Reading the interface between a minibinder and a YceI family protein

The target is a YceI family protein from Flavobacteriales: MKNLLYLFSLIFLPGILFSQSSFDLEKSKIKWTGKKITTESHWGSLYFSEANLFFDGLDLIKGKFIVDMNSMTVDDIQGRGKERLENHLRNDDFFGVSNHKEAILEFDSKSELSNGEYSVDANLTIKGITNPVVFKLKPKGDSYTANLIFDRTKFNVNYRSGNFFENLGDRLILDEVELAVTLVK

The starting design is a minibinder of 67 residues: QDPWDFPNTPEARKRRKRAPRKHLRELRRRIRNSNGSSSESGISLPSAKRRARYIEKLLAQMDEEDQ

Modelled complex:
């Protein structure tokens, strides 16, 4: 009986091909873009404090990404304008970073590689509020790319939103926030 | 001053109608293509309709200011 168990362990089970991809937190990057109704935009960077994907063979089965909200920068402008916008984006009127230091994207569901990409159903948490999101994850060598758009008002980021305020004129900021993500090993 | 505001340059003034017009056309196309369905990803149909109305009012105000 013990020898049979030992033999079973030594030949290991076929078809168990679980793997984990952990990404370089300094080389991996999020480019955020926010736009006004006039399509003038501000853009900048966010960085991960955790970035992991989990596979069963070629199938994507789990992922967890933690964004350090204190890493947020404004990159399209310099000097005092940059600093003022960065500070405003951290305020309670926006992302409330002092009380919500992390944004989290996670999923625990299977996605098969199809036409060179994965379709991912995930939960995005911003300001402690969780909403479902869907995005495409595209392998590129050892790296991955993704483009994600979220509605900031679903996360109580309502500053100059047309859904919550009238008579903003051309000061209205679009509710969609665009994220261009690069994951590098 | 609000940190989201851009300098009021001659270039910015020239752009102020062009970009909202393009966005309005994109919203109208998406509204027509939705067939009334709200199951599509991205902006919801009610939100798209509300934004289109907002842009129409904005452009009308800008046209009146230009007279």
């Amino acid at each position: 009986m013990k020898n049979l168990l030992y033999l079973f362990s030594l030949i290991f089970l076929p078809g168990i091909l679980f793997s984990q991809s952990s990404f370089d937190l300094e080389k991996s990057k999020i480019k955020w873009t926010g736009k006004k109704i006039t399509t003038e935009s501000h853009w900048g960077s966010l960085y991960f404090s955790e970035a992991n994907l989990f596979f069963d063979g070629l199938d994507l089965i789990k992922g967890k990404f933690i964004v350090d909200m204190n890493s947020m920068t404004v990159d399209d402008i310099q000097g005092r304008g940059k600093e003022r916008l960065e500070n405003h984006l951290r305020n309670d009127d926006f992302f409330g970073v002092s009380n919500h230091k992390e944004a989290i994207l996670e999923f625990d569901s299977k996605s098969e590689l199809s036409n060179g990409e994965y379709s991912v159903d995930a939960n995005l948490t911003i300001k402690g509020i969780t909403n479902p999101v869907v995005f495409k994850l595209k392998p590129k060598g050892d790296s991955y790319t993704a483009n994600l758009i979220f509605d900031r008002t679903k996360f109580n980021v309502n500053y100059r939103s047309g859904n919550f305020f009238e008579n903003l004129g051309d000061r209205l900021i679009l509710d969609e926030v665009e994220l261009a993500v690069t994951l590098v090993k | 001053q609000d940190p989201w505001d851009f300098p009021n340059t001659p270039e910015a003034r020239k752009r102020r109608k062009r970009a909202p017009r393009k966005h309005l056309r994109e919203l109208r196309r998406r509204i027509r293509n939705s067939n009334g369905s709200s199951s599509e990803s991205g902006i919801s149909l009610p939100s798209a309709k509300r934004r289109a109305r907002y842009i129409e009012k904005l452009l009308a105000q800008m046209d009146e200011e230009d007279q």

The binder's opening loop tucks W4 among target residues including H42, L85, F94 and I173, with binder P3, F6 and the acidic D2 and D5 alongside. Its first helix touches target T38, and its second lies against the target loops bearing I37 and G169.

All structures here, and all verdicts on whether binding rises, falls or holds, are computed rather than measured. Each variant applies one or more swaps to the reference, the best binder so far.

If A12M were the only difference from the reference, would predicted binding stay the same?

Result: Yes, about the same. In the first helix, alanine only grazes target E40, while the longer methionine rests against it. A greasy contact with a charged residue probably offers little, and A12 stays.

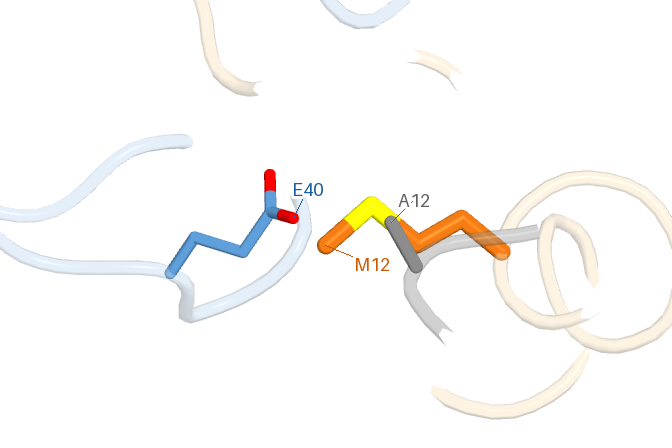
A12M beside target E40, with the old side chain gray, the new one orange and target residues blue. Throughout, dashed lines are the polar contacts of just the one model drawn; a bond that most other predictions lack is treated as absent in the text.

True or false: would S47Y be expected to outperform the reference?

Result: False, it is predicted to fall far short. Binder S47, in the second helix, has no lasting target contact, and with tyrosine there the binder cannot be placed reliably. The bulky ring may fit poorly.

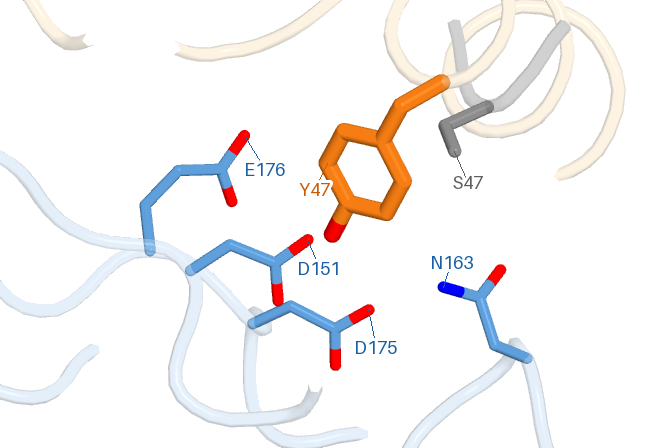
S47Y near target D151, N163, D175 and E176.

Would you classify P3R as affinity-enhancing, affinity-reducing or neutral?

Result: Affinity-reducing, by prediction. The proline nestles against R84, L85 and H88 on a target helix, whereas the variant's placement is uncertain. Arginine may loosen the binder's loop and repel target R84.

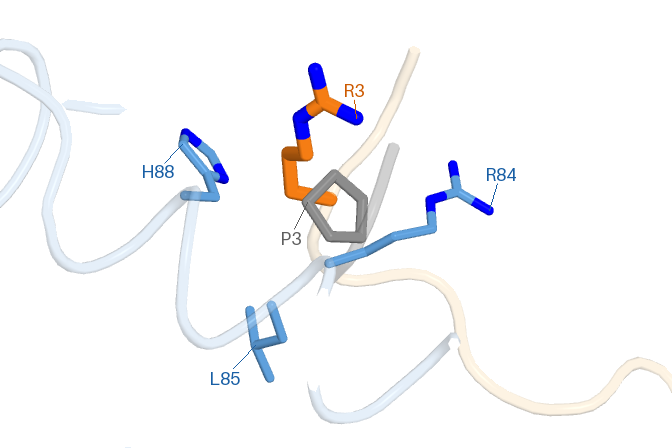
P3R beside target R84, L85 and H88.

Do F6Y, R15E and L58V together improve or worsen binding?

Result: They worsen predicted binding. In the reference, F6 lies against target K36, E40, S41 and H42, binder R15 brushes target E40, and binder L58 meets target G169. No dependable arrangement emerges for the variant, and no single swap can be blamed.

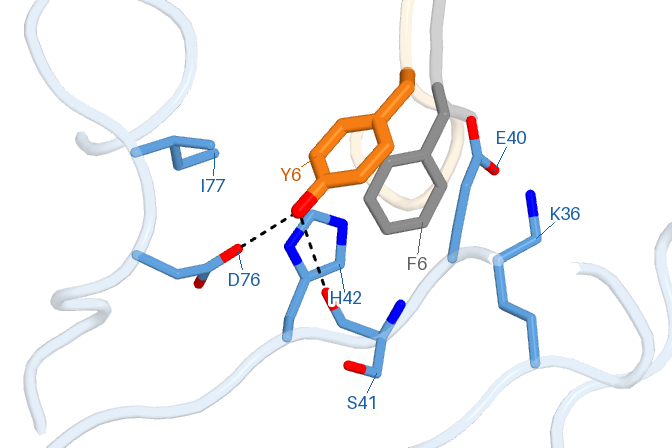
F6Y with target residues including K36, E40, S41 and H42.

Is Y54W likely to make the binder stickier?

Result: No, predicted binding is about unchanged. From the second helix, tyrosine hydrogen-bonds to the backbone of target G169. Tryptophan loses that bond but keeps touching target L172 and adds target I37, G162 and N163, perhaps an even trade. Y54 stays.

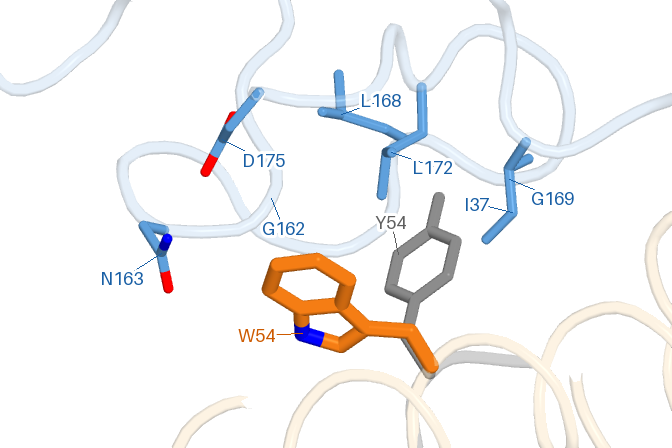
Y54W among target I37, G162, N163, G169 and L172.

Does M62K reduce how well the binder holds on?

Result: No, the modelled hold is essentially unaffected. Methionine in the second helix scarcely reaches target D170, while lysine forms a salt bridge with it. Other contacts shift, including loss of the bridge from binder D5 to target R160, which may offset any gain. The swap is not kept.

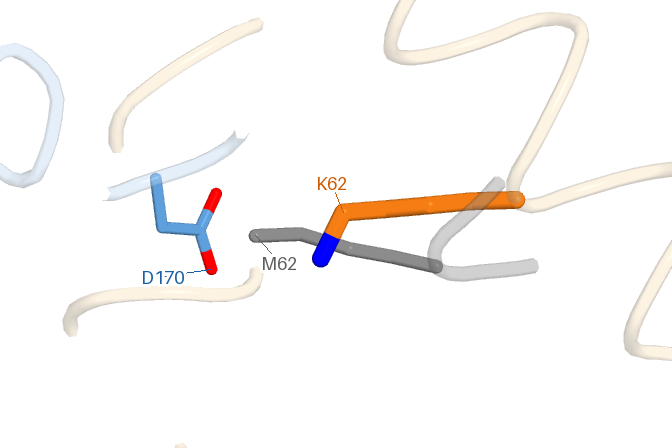
M62K beside target D170.

If D5E, F6N and Y54N were the only differences, would binding remain the same?

Result: No, it is predicted to drop sharply. Binder D5 pairs with target K36 and R160, while the rings of binder F6 and Y54 cover separate patches. The variant has no trustworthy bound structure. Losing both rings may be costly, though the longer acid could also contribute.

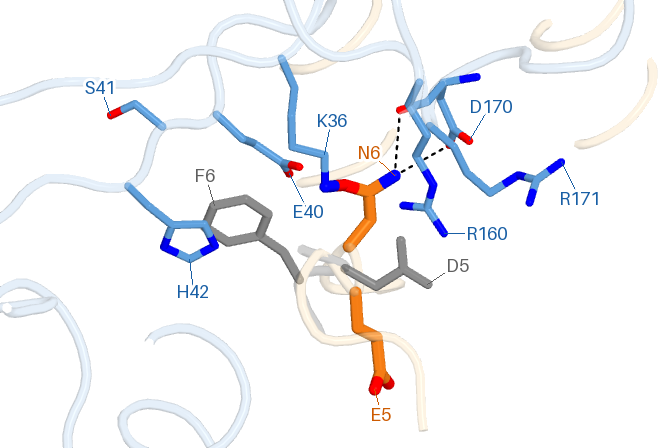
F6N and D5E near target K36, E40, H42 and R160.

True or false: would a variant with F6H, A19N and Y54V beat the reference?

Result: False, it is predicted to do far worse. The same two rings change, along with the small first-helix alanine that touches target T38. Poorer packing is plausible, but the new contacts are uncertain and the three effects cannot be separated.

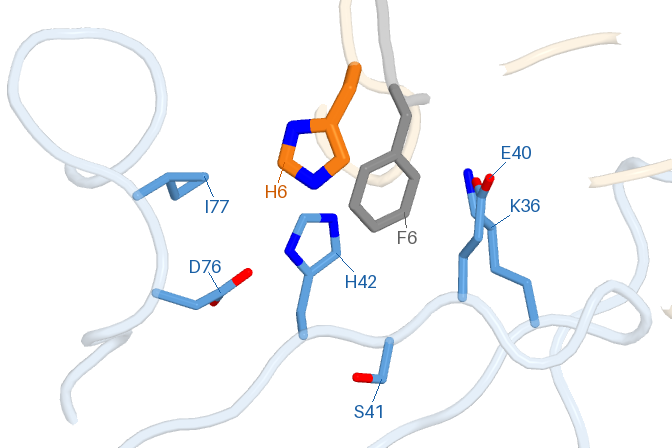
F6H with target residues including K36, E40, S41 and H42.

Is the combination of F6M, R51K and L58Y affinity-enhancing, affinity-reducing or neutral?

Result: Strongly affinity-reducing, as computed. Binder R51, in the second helix, leans on target I37 and L174 and forms a salt bridge with target E176. Lysine keeps the charge, and the other swaps keep largely hydrophobic side chains, yet no convincing fit emerges. Shape may matter at one or more of these positions.

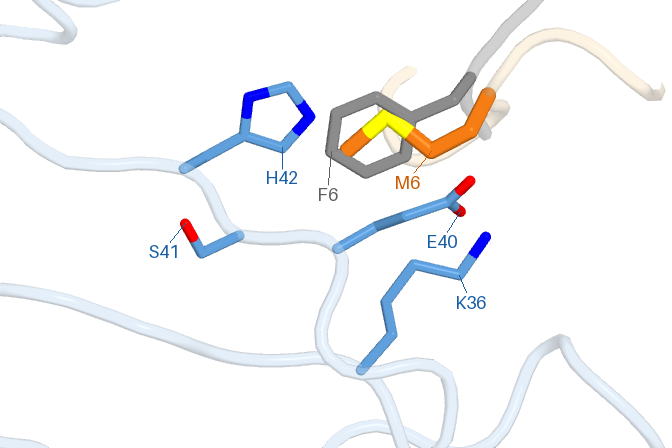
F6M beside target K36, E40, S41 and H42.

Can you tell whether Y54Q improves or worsens binding?

Result: Neither, the prediction looks neutral. Glutamine gives up tyrosine's contacts with target G169 but still lies against target L172. An aromatic ring therefore seems dispensable here, although the reference keeps Y54.

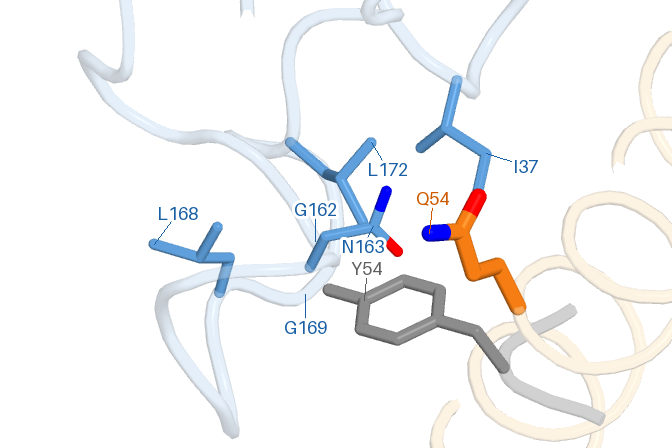
Y54Q among target I37, N163, G169 and L172.

Are Q1R, W4E and Y54T likely to make the binder stickier?

Result: No, it is expected to be far less sticky. Binder Q1 only skims target R84, but W4 fills a largely hydrophobic pocket. The variant cannot be positioned with confidence. Putting a charge in that pocket is the likeliest cause, though the other swaps may share the blame.

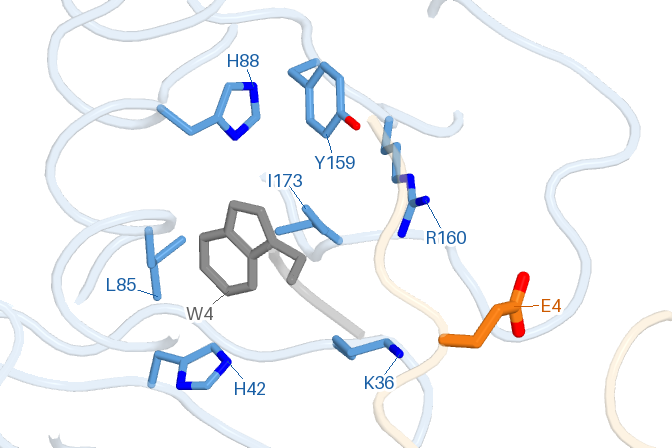
W4E laid onto the earlier design's pose, near target H42, L85, Y159 and I173.

Does Y54E weaken the binder's hold?

Result: Yes, the predicted hold is greatly reduced. Tyrosine's contacts with target G169 and L172 give way to an unresolved binding mode. Since tryptophan and the similarly sized glutamine are tolerated, negative charge is the probable problem, perhaps through repulsion from target D170 or D175.

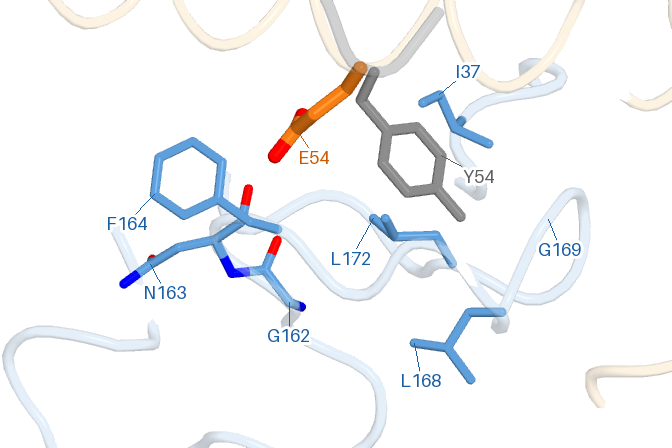
Y54E among target I37, N163, G169 and L172.

If S47K were the only difference, would binding stay as it is?

Result: No, it is predicted to increase greatly, and this variant becomes the reference. Where serine has no steady partner, lysine forms salt bridges with target D151, D175 and E176. A flexible, positive side chain apparently suits this acidic cluster in a way that neutral, bulky tyrosine does not.

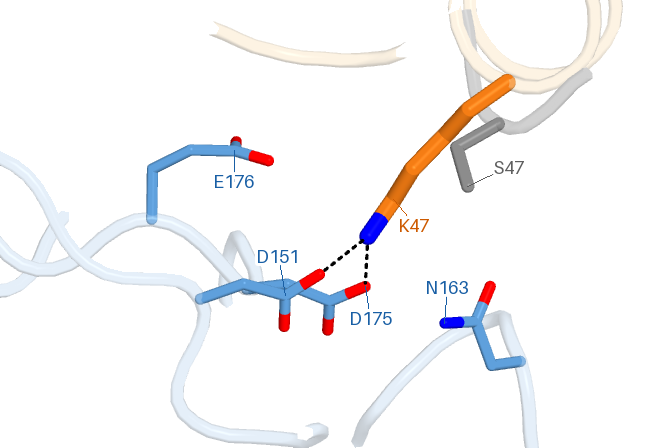
S47K near target D151, N163, D175 and E176.

True or false: would adding W4R, D5S and R50Q improve on the reference?

Result: False, predicted binding is far worse. The swaps remove the tryptophan from its pocket and the acid that pairs with target R160, while binder R50 has only a glancing contact with target N163 to lose. The variant's placement is unreliable, so the loop swaps remain suspects without proof.

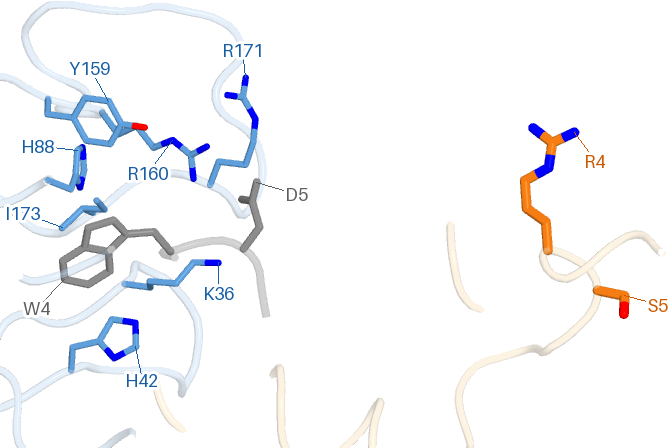
W4R and D5S laid onto the earlier design's pose, near target K36, H42, R160 and I173.

How would you classify F6Y, P20L and S41V together: affinity-enhancing, affinity-reducing or neutral?

Result: Affinity-enhancing in the prediction, and all three join K47 in the reference. Tyrosine keeps phenylalanine's packing against target K36 and E40, leaves target H42, and adds hydrogen bonds to target T38 and the backbone of target D170. In the first helix, leucine covers target I37 and T38, where proline meets only T38. Binder position 41 makes no stable contact either way. The credit cannot be divided, and F6Y also appears in an earlier losing variant, so context may matter.

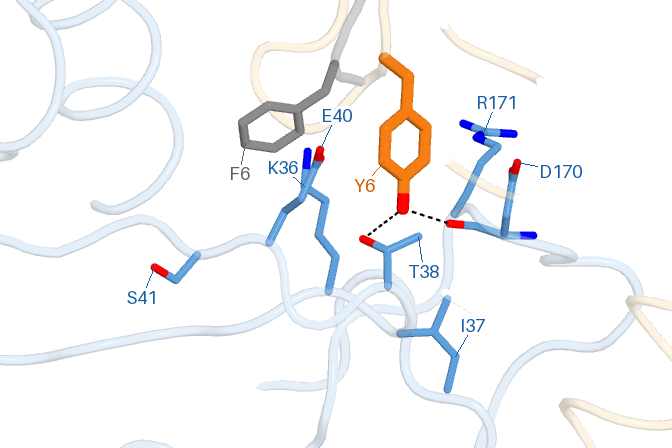
F6Y near target K36, T38, E40 and D170.

Do R15K, S38L and L58V improve or worsen binding?

Result: Neither, they are computed to be about neutral and are not kept. Binder positions 15 and 38 have no persistent target contact before or after. Valine touches target G169 and D170 just as leucine does, so a smaller hydrophobic residue seems adequate at 58.

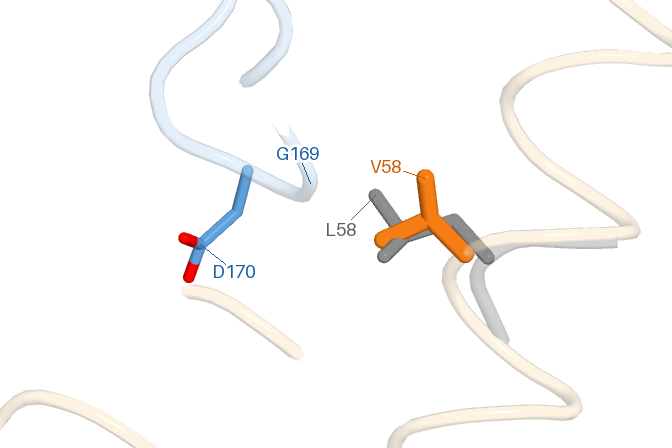
L58V beside target G169 and D170.

Is S34G likely to make the binder stickier?

Result: No, it is predicted to be less sticky. Neither residue engages the target, so direct contacts do not explain this. Glycine may destabilize the first helix, and elsewhere binder W4 and Y6 lose hydrogen bonds to target K36 and T38, respectively.

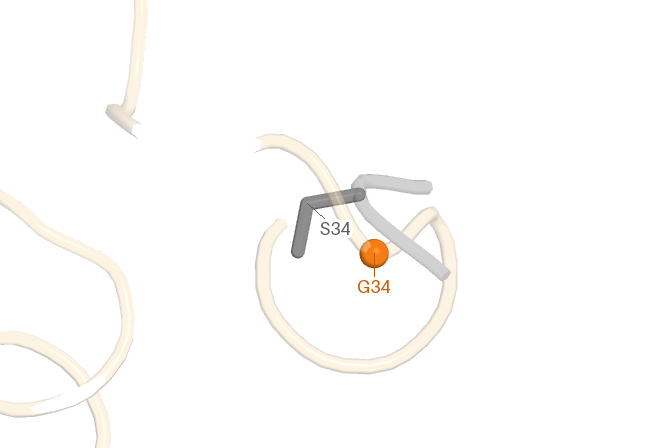
S34G with the old binder laid onto the new pose and no target residue close enough to draw.

Does L20D loosen the binder's grip?

Result: Yes, the modelled grip is much weaker. Leucine sits snugly on target I37 and T38, while aspartate hardly reaches them, and the same hydrogen bonds from binder W4 and Y6 disappear. A short, charged side chain appears to be a poor partner for target I37.

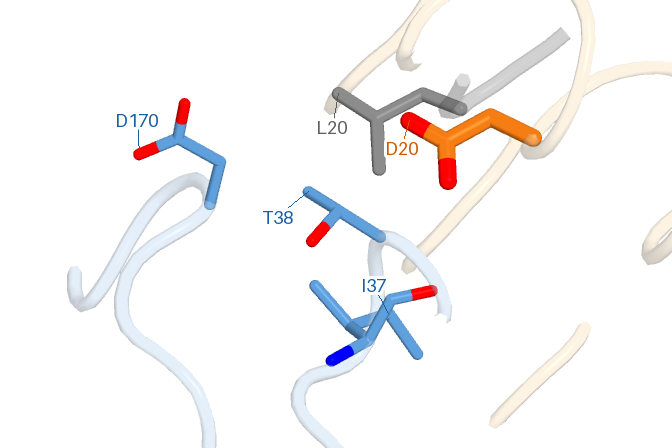
L20D near target I37, T38 and D170.

The best design carries F6Y, P20L, S41V and S47K, has a confidently modelled interface, and is predicted to bind far better than the start: QDPWDYPNTPEARKRRKRALRKHLRELRRRIRNSNGSSSEVGISLPKAKRRARYIEKLLAQMDEEDQ

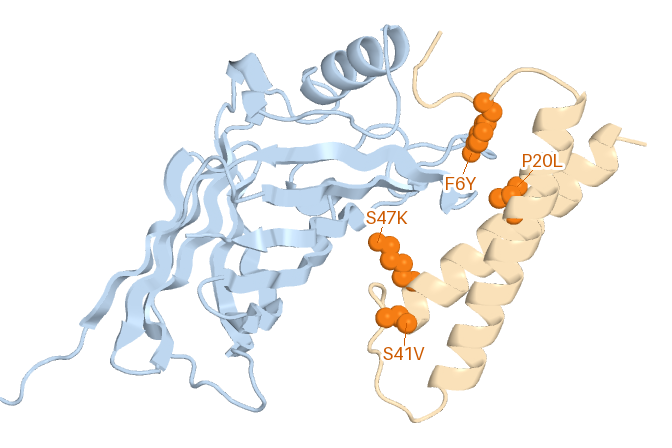
The whole final complex, with the target pale blue, the binder pale orange and side chains that differ from the start as orange spheres.

Against this target, the predictions most clearly favor lysine at binder position 47, facing target D151, D175 and E176. In the binder's opening loop, they favor proline at 3 and, on less direct evidence, tryptophan in the pocket at 4, acids at 2 and 5 for target R160, and phenylalanine or tyrosine at 6. Around target I37, the preferred design offers a hydrophobic leucine at 20 and an arginine at 51 that also reaches target E176. Binder position 54 accepts tyrosine, tryptophan or glutamine against target L172.

The predictions disfavor acids at binder positions 20 and 54, tyrosine at 47, arginine at 3, and glycine at 34, even though that helical position lies away from the interface.